Designing a minibinder for a periplasmic mercury ion-binding protein

The target is the periplasmic mercury ion-binding protein from an unclassified Psychrobacter.

Target sequence: MEQKQSNLLMTVKLDVPTMNCVTCPITVTHSLKNVDGVKKAEVTYRTKSAVIIYDDTKTNAETLMKATTNAGYPSTLRR

Starting binder sequence: MSDFDDLVREAIDFARSIEDDVEEAERNPEKAEEVVRKAKEKLSELVSKLARAAASSDDEDEIETAKNIIKNFRDYIEEVMERFARMG

This is the structural model for those sequences.
């Protein structure tokens, strides 16, 4: 049975200062997109950062930071 | 295996090759112009392939991935050019 439900989509910015290689954004993106609830992940080499849109009923910023950390790219929450 | 996945692997192989060349050029500045020229040529080829794949894809994730790879590789090459310009 299909239900209409309001999804709360949140946006978070993470700093990923160890993204010092050109392939690093590909790995970071995969680590984030593997997290259930992530809708979009834009990872930017120039600024060493990621912008994630996610469903906050399924995941949160701490889980996203753990995901990139487990992939070898520690991250911190940026305002 | 899709043609898009092959392009992503080609991008990864290119990136690893260029990073090795850049690291060596930091120790041997005379190689810097050659490394930049090689990287720009290969990037141009890869960009054309990725842009065509994105234009013909109906998969939003493929389109997003292609655009992100293109953007990040261009930014990397520009950073390398700026770095080497300071070397002399």
């Amino acid at each position: 049975m299909e239900q209409k439900q309001s999804n709360l989509l949140m946006t978070v910015k993470l700093d990923v200062p160890t993204m010092n290689c050109v392939t690093c954004p590909i790995t970071v993106t995969h680590s984030l997109k593997n997290v259930d609830g992530v809708k979009k992940a834009e990872v930017t080499y120039r600024t060493k950062s990621a912008v994630i849109i996610y469903d906050d009923t399924k995941t949160n910023a701490e889980t996203l930071m753990k995901a990139t950390t487990n992939a070898g790219y520690p991250s911190t929450l940026r305002r | 295996m899709s043609d898009f996945d092959d392009l992503v692997r080609e991008a990864i192989d290119f990136a690893r090759s260029i990073e090795d060349d850049v690291e060596e050029a930091e120790r041997n500045p005379e190689k810097a112009e050659e490394v930049v020229r090689k990287a720009k040529e290969k990037l141009s080829e890869l960009v054309s392939k990725l842009a065509r794949a994105a234009a013909s894809s109906d998969d939003e994730d493929e389109i997003e991935t292609a655009k992100n790879i293109i953007k990040n590789f261009r930014d990397y090459i520009e950073e390398v050019m700026e770095r080497f310009a300071r070397m002399g």

All structures and outcomes here are computed predictions, and none has been tested in the laboratory.

Problem: The first step changes the starting binder's alanine 15 to methionine in helix 1 and tyrosine 76 to leucine in helix 3. What happens to predicted affinity?

Solution: It falls sharply. Ala15 lies against the target's Val22, and Tyr76 against both Val22 and Tyr45, but after the replacements the binder has no reliable placement. Crowding by methionine or loss of the aromatic ring could be responsible, and this step cannot separate them. The starting binder remains the best design so far.

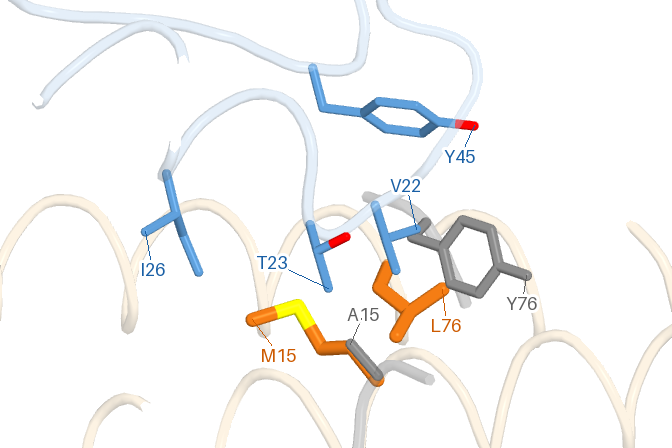
Alanine 15 to methionine and tyrosine 76 to leucine near the target's Val22 and Tyr45, with old side chains gray, new ones orange and target residues blue. Dashes in these pictures mark polar contacts in a single prediction; the description keeps to bonds found in a majority of the models.

Problem: What follows from changing the binder's arginine 83 to methionine, late in helix 3?

Solution: Predicted affinity stays about level. Neither residue makes lasting contact with the target, which probably explains the tolerance. Elsewhere, the binder's Ile69 meets the target's Ile26, while Glu64 loses a salt bridge to the target's Lys40. The replacement is not kept.

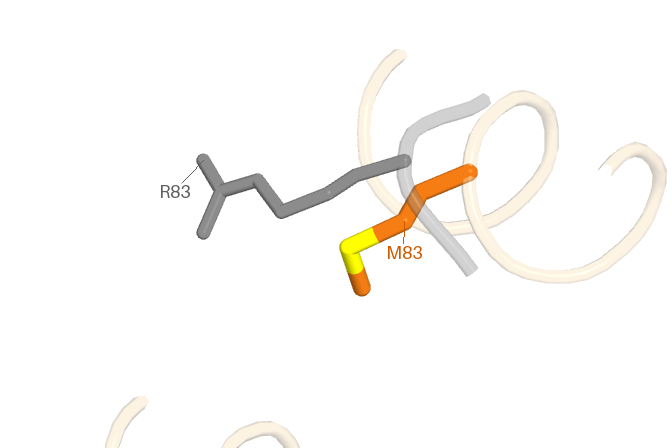
Arginine 83 to methionine, with no target residue near enough to be drawn.

Problem: In helix 1 of the binder, how does glutamate 19 to proline fare?

Solution: Predicted affinity falls. Glu19 rests against the target's loop residue Val22 and hydrogen-bonds to its backbone, whereas Pro19 has no consistent contact. Proline removes the polar side chain and may also distort the helix, since it lacks a backbone NH. Glutamate stays.

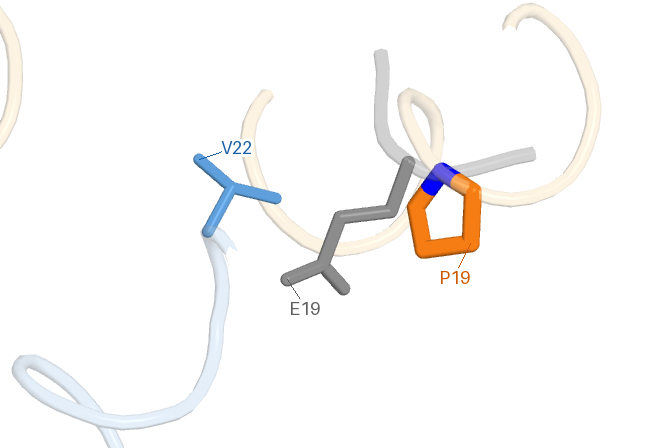
Glutamate 19 to proline near the target's Val22, with the old binder overlaid on the new pose.

Problem: Also in helix 1, the binder's alanine 15 is changed to glycine. Which way does the prediction move?

Solution: Predicted affinity rises. Alanine's methyl group sits against the target's Val22, while glycine only grazes Val22 and Thr23, and the binder's Ile69 gains contact with the target's Ile26. Removing the methyl may let the surfaces settle together, although the same Ile69 contact brought no benefit when arginine 83 was replaced. The Gly15 variant becomes the best design so far.

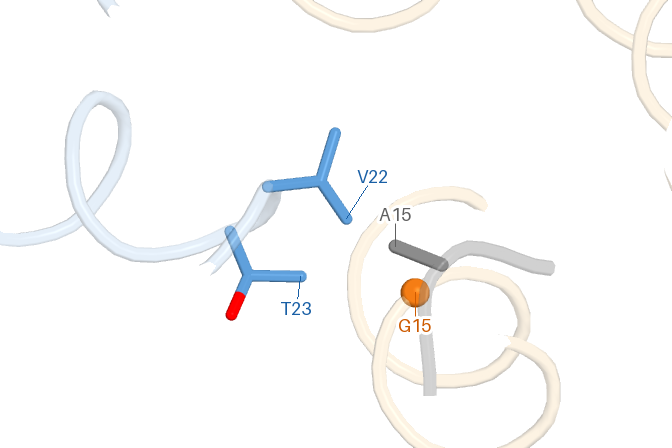
Alanine 15 to glycine beside the target's Val22 and Thr23.

Problem: With Gly15 in place, what does phenylalanine 73 to methionine do in the binder's helix 3?

Solution: The modelled affinity drops. Both side chains lie against the target's Val22, so the contacts alone do not explain it. A rigid six-membered ring may fill this space better than a flexible chain. Phe73 is retained.

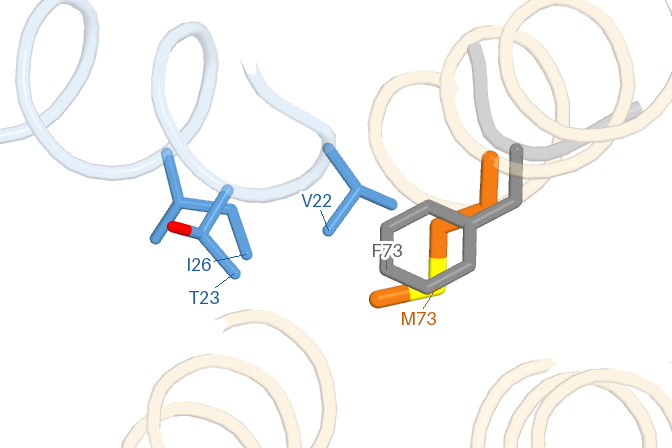
Phenylalanine 73 to methionine near the target's Val22, Thr23 and Ile26.

Problem: Back in helix 1, the binder's glutamate 19 is changed to tryptophan. What is the result?

Solution: There is a fall in predicted affinity. Glu19 touches the target's Cys21 and Val22 and bonds to the Val22 backbone. Trp19 instead leans on Asn20 and Cys21, and the binder's Lys71 loses its salt bridge to the target's Glu42. The bulky ring seems to suit this loop less well than an acidic side chain, and it is dropped.

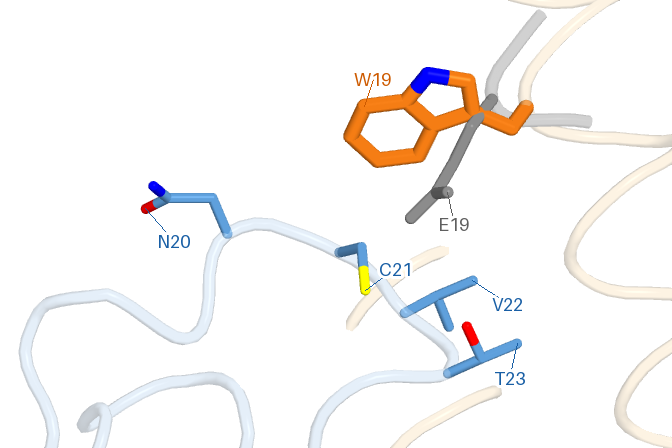
Glutamate 19 to tryptophan beside the target's Asn20, Cys21 and Val22.

Problem: What is the effect of lysine 71 to arginine in the binder's helix 3?

Solution: Predicted affinity is essentially unchanged. Both residues form a salt bridge with Glu42 and a hydrogen bond with Thr44, on a strand of the target. One long, positive side chain apparently substitutes for the other, and lysine stays.

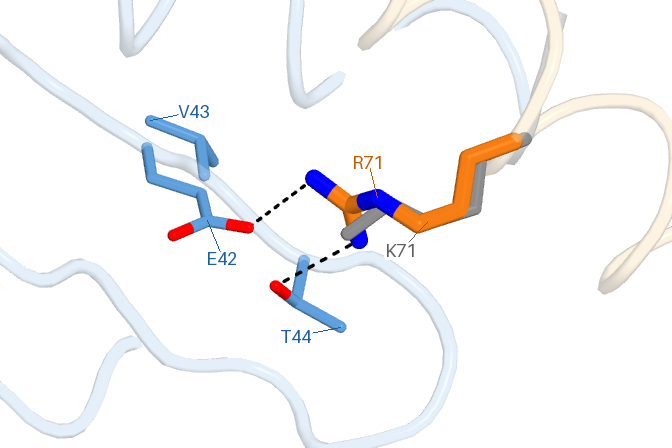
Lysine 71 to arginine opposite the target's Glu42 and Thr44.

Problem: The next step changes phenylalanine 73 to tryptophan in the binder's helix 3. How does it compare with the best design so far?

Solution: Predicted affinity falls. Tryptophan touches the target's Val22 just as phenylalanine does, so no lost contact accounts for this. Its fused rings may be too broad for the space, suggesting that aromatic character alone is insufficient. It is not adopted.

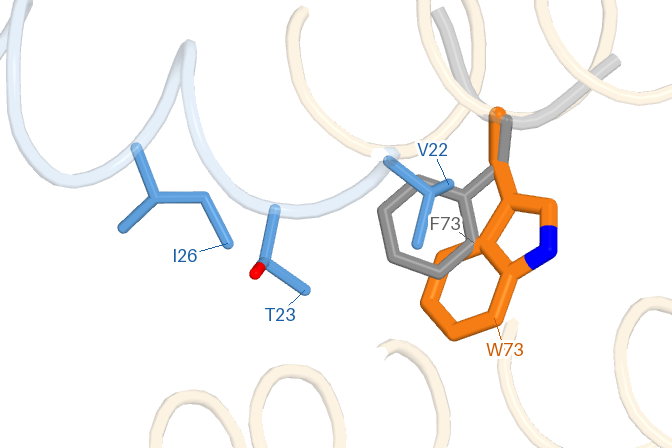
Phenylalanine 73 to tryptophan near the target's Val22, Thr23 and Ile26.

Problem: One turn further along helix 3, what comes of changing the binder's tyrosine 76 to histidine?

Solution: Predicted affinity falls a long way. His76 keeps tyrosine's contacts with the target's Val22 and Tyr45 and even adds a hydrogen bond to Tyr45. However, the binder's Glu19 no longer rests on Val22, Lys71 loses its bond to Thr44, and Asp75 slips off Arg46. The smaller, more polar ring may seat the whole binder less well. Tyr76 stays.

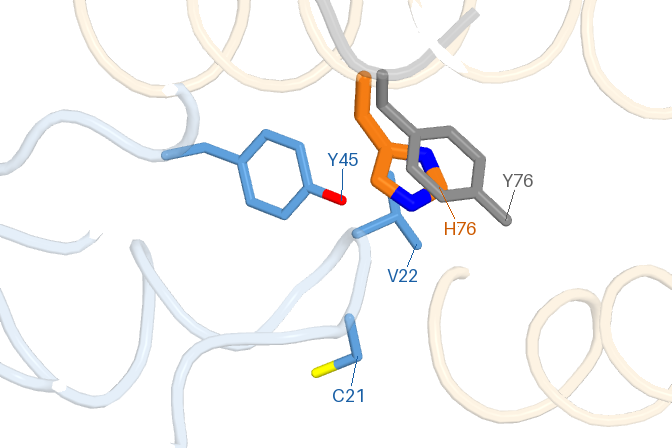
Tyrosine 76 to histidine near the target's Cys21, Val22 and Tyr45.

Problem: Early in the binder's helix 3, aspartate 61 to leucine is paired with glutamate 64 to arginine. What happens?

Solution: The pair lowers predicted affinity. Both original residues form salt bridges with the target's Lys33, and Glu64 also lies against Lys40. Leu61 still touches Lys33 but cannot pair with its charge, while Arg64 brings a positive charge close to Lys40. The binder's Lys71 also loses its links to Glu42 and Thr44. These target lysines probably prefer acidic partners, though the blame cannot be divided between the replacements. Neither is kept.

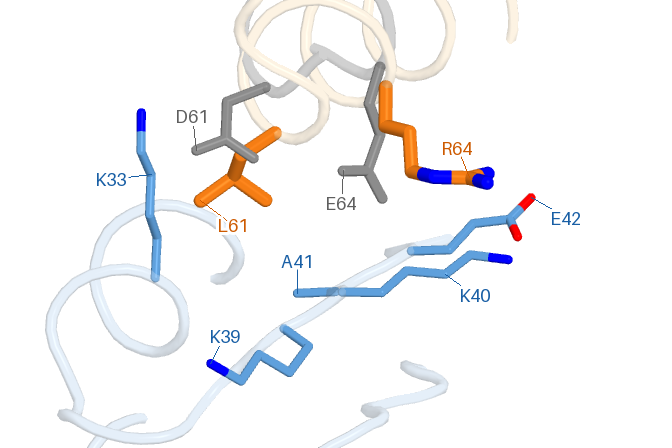
Aspartate 61 to leucine and glutamate 64 to arginine near the target's Lys33 and Lys40.

Problem: How does the binder respond to asparagine 68 to tryptophan in helix 3?

Solution: Its predicted affinity drops steeply. Asn68 only brushes the target's Ala41, Glu42 and Val43, yet with Trp68 no dependable binding arrangement emerges. A lightly touching residue can still occupy a confined space, and the large, rigid rings probably do not fit. Asparagine remains.

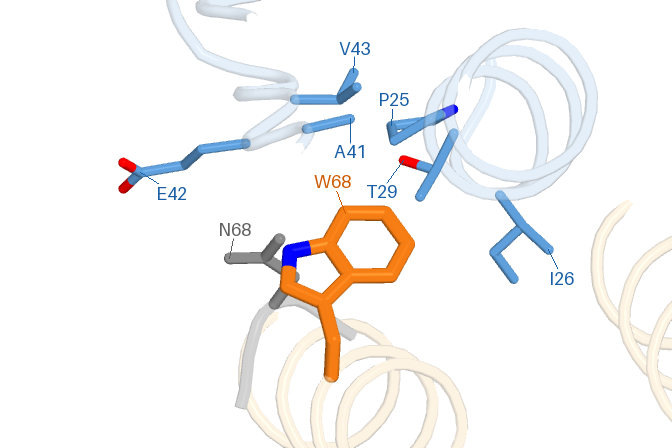
Asparagine 68 to tryptophan near the target's Ile26, Ala41, Glu42 and Val43.

Problem: This step combines glutamate 64 to methionine with aspartate 75 to asparagine, both in the binder's helix 3. What is the outcome?

Solution: A large fall in predicted affinity follows. Met64 still lies against the target's Lys40 but loses glutamate's salt bridge to Lys33. Asn75 touches the target's Arg46, as aspartate does. Removing negative charge opposite these basic residues is a plausible cause, but neither replacement is tested alone. Both are discarded.

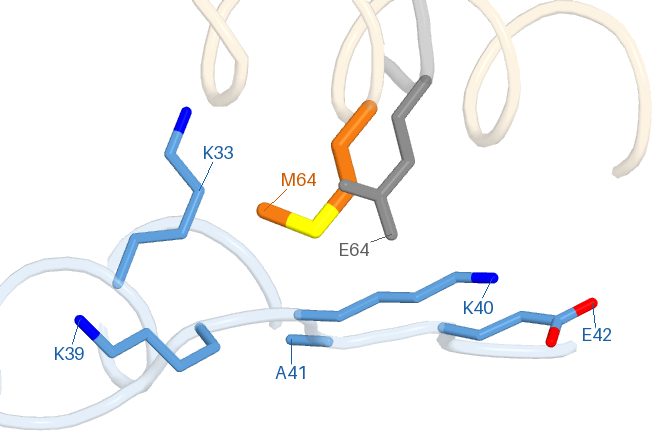
Glutamate 64 to methionine near the target's Lys33 and Lys40.

Problem: What does asparagine 68 to methionine do in the binder's helix 3?

Solution: Predicted affinity holds steady. Where asparagine skims the target's strand around Val43, methionine reaches Pro25, Ile26 and Thr29. The binder's Asp61 also comes to rest against Lys33, while Asp75 loses its close fit with Arg46. A flexible chain seemingly finds room where tryptophan cannot, but the new contacts bring no net gain, so Asn68 stays.

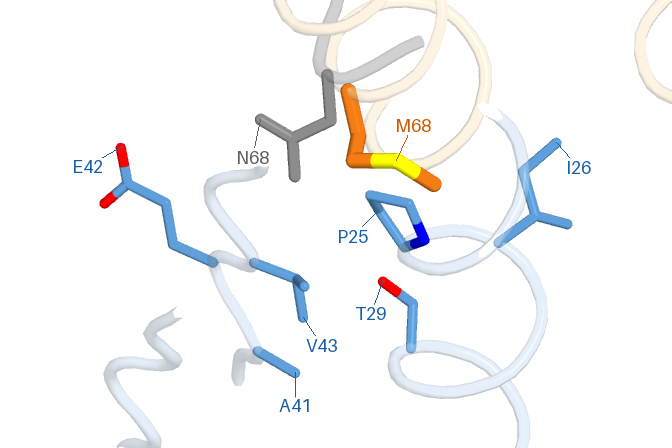
Asparagine 68 to methionine near the target's Pro25, Ile26 and Thr29.

Problem: Next comes phenylalanine 73 to leucine in the binder's helix 3. How does the prediction respond?

Solution: Predicted affinity goes down. Phenylalanine sits firmly against the target's Val22, which the shorter leucine scarcely reaches. Together with methionine and tryptophan, this suggests that shape and reach matter here as well as hydrophobicity. Leucine is set aside.

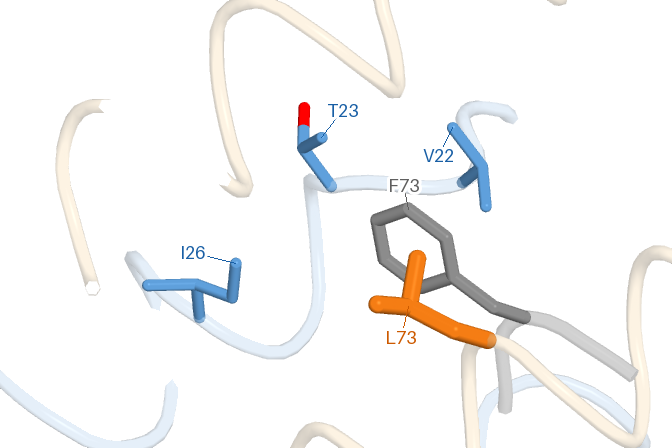
Phenylalanine 73 to leucine near the target's Val22, Thr23 and Ile26.

Problem: In the same helix, what follows from changing the binder's lysine 71 to glutamine?

Solution: Predicted affinity hardly moves. Lysine's salt bridge to the target's Glu42 and hydrogen bond to Thr44 both vanish, and Gln71 makes no stable contact. Those links evidently add little, perhaps because water competes well for such polar groups. The best design so far is unchanged.

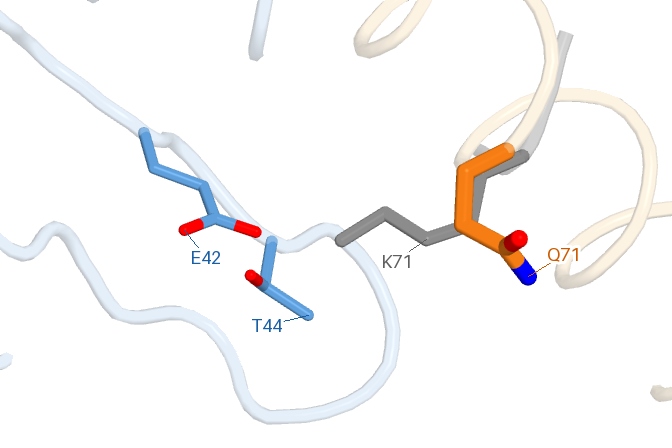
Lysine 71 to glutamine opposite the target's Glu42 and Thr44.

Problem: The binder's leucine 50 is changed to alanine in helix 2, and glutamate 79 to aspartate in helix 3. What do they do together?

Solution: They raise predicted affinity. Position 50 makes no regular target contact with either residue. Asp79 keeps glutamate's hydrogen bond to the target's Tyr45 but no longer lies against it. Elsewhere, the binder's Thr65 gains a hydrogen bond to Lys33, and Lys71 lets go of Glu42 and Thr44. The binder may have shifted a little, but the contacts do not clearly explain the gain or show which replacement produces it. Both join Gly15 in the best design so far.

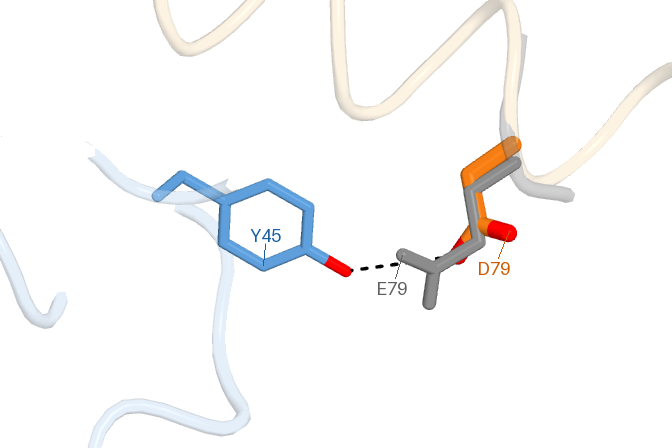
Glutamate 79 to aspartate beside the target's Tyr45.

Problem: On this background, what is the effect of tyrosine 76 to methionine in the binder's helix 3?

Solution: Predicted affinity falls heavily. Met76 still touches the target's Val22 and Tyr45, but the binder's Asp79 trades its hydrogen bond to Tyr45 for a salt bridge to Arg46, and Thr65 loses its bond to Lys33. As with histidine, reaching the same neighbors is not enough, which suggests that tyrosine's size and shape help position the binder. Tyr76 is retained.

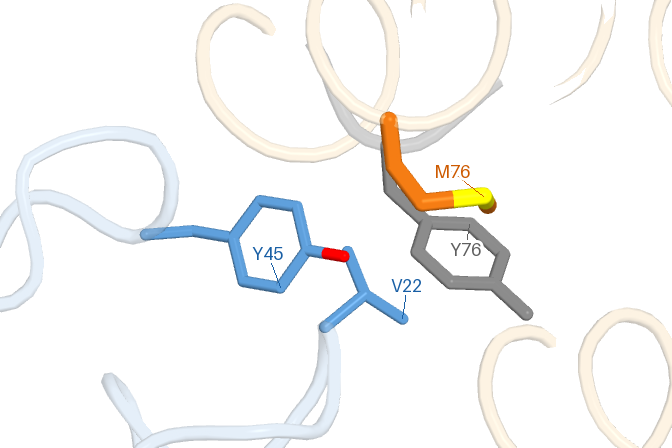
Tyrosine 76 to methionine beside the target's Val22 and Tyr45.

Problem: What happens when the binder's phenylalanine 73 is changed to tyrosine in helix 3?

Solution: Predicted affinity rises. Tyr73 rests on the target's Val22 as phenylalanine does, and the binder's Asp79 now lies against Tyr45. Unlike methionine, tryptophan and leucine, tyrosine preserves the single six-membered ring, which probably maintains the fit. Its hydroxyl makes no evident bond to the target, so the gain itself is not fully explained. Tyr73 enters the best design so far.

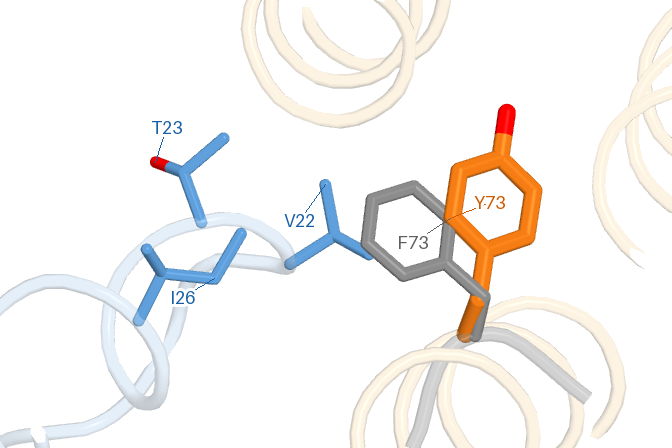
Phenylalanine 73 to tyrosine near the target's Val22, Thr23 and Ile26.

Problem: The binder's glutamate 19 is changed to aspartate in helix 1, along with its glutamate 45 to arginine in helix 2. How does the pair fare?

Solution: Predicted affinity remains much the same. The shorter Asp19 only brushes the target's Cys21 and Val22, losing glutamate's backbone hydrogen bond, while the binder's Ile69 gains contact with Ile26. Binder position 45 has no persistent target contact before or after. Unless the replacements offset each other, that hydrogen bond appears dispensable when the side chain stays acidic and compact. Neither is carried forward.

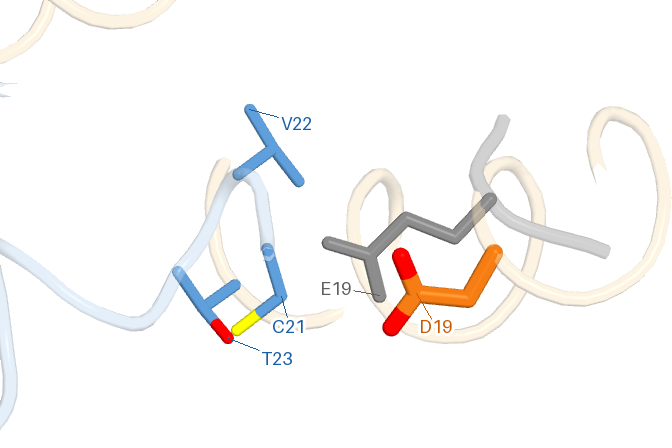
Glutamate 19 to aspartate beside the target's Cys21, Val22 and Thr23.

The best design overall carries alanine 15 to glycine, leucine 50 to alanine, phenylalanine 73 to tyrosine and glutamate 79 to aspartate. Its predicted affinity is far above that of the start, and its interface is modelled with confidence.

Final binder sequence: MSDFDDLVREAIDFGRSIEDDVEEAERNPEKAEEVVRKAKEKLSELVSKAARAAASSDDEDEIETAKNIIKNYRDYIEDVMERFARMG

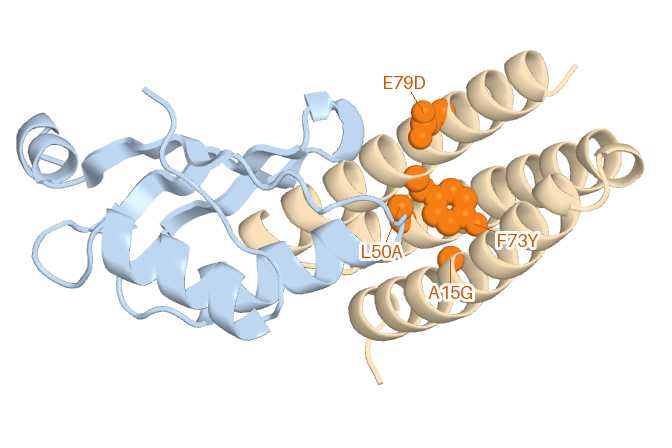
The whole final complex, with the target pale blue, the binder pale orange and the side chains that differ from the start as orange spheres.

The predictions favor a binder that covers the target's Val22 and Tyr45 with well-fitted aromatic rings. Binder position 76 needs tyrosine among the residues tried, and position 73 does best with tyrosine, followed by phenylalanine. Beside the Val22 loop, glycine is favored at binder position 15 and an acidic residue at 19.

Around this center, the binder's Ile12 meets Ile26, Asn72 touches Pro25 and bonds to the backbone of Val43 and Tyr45, and Asn68 also bonds to the Val43 backbone. Ile12 and Asn72 are never varied, so their importance is inferred from structure alone. Acidic binder residues appear to suit the target's basic patches, with Asp61 and Glu64 near Lys33, and Asp75 and Glu78 at Arg46. Asp79 bonds to Tyr45, though its benefit cannot be separated from that of Ala50. Binder positions 71 and 83 tolerate the changes tried.

The predictions argue against smaller or flexible substitutes at binder positions 73 and 76, tryptophan at 19, 68 or 73, proline at 19, and stripping away the acidic residues that face the target's lysines and arginine. Extra contacts alone do not reliably raise predicted affinity, and the fit around Val22 and Tyr45 appears to matter more.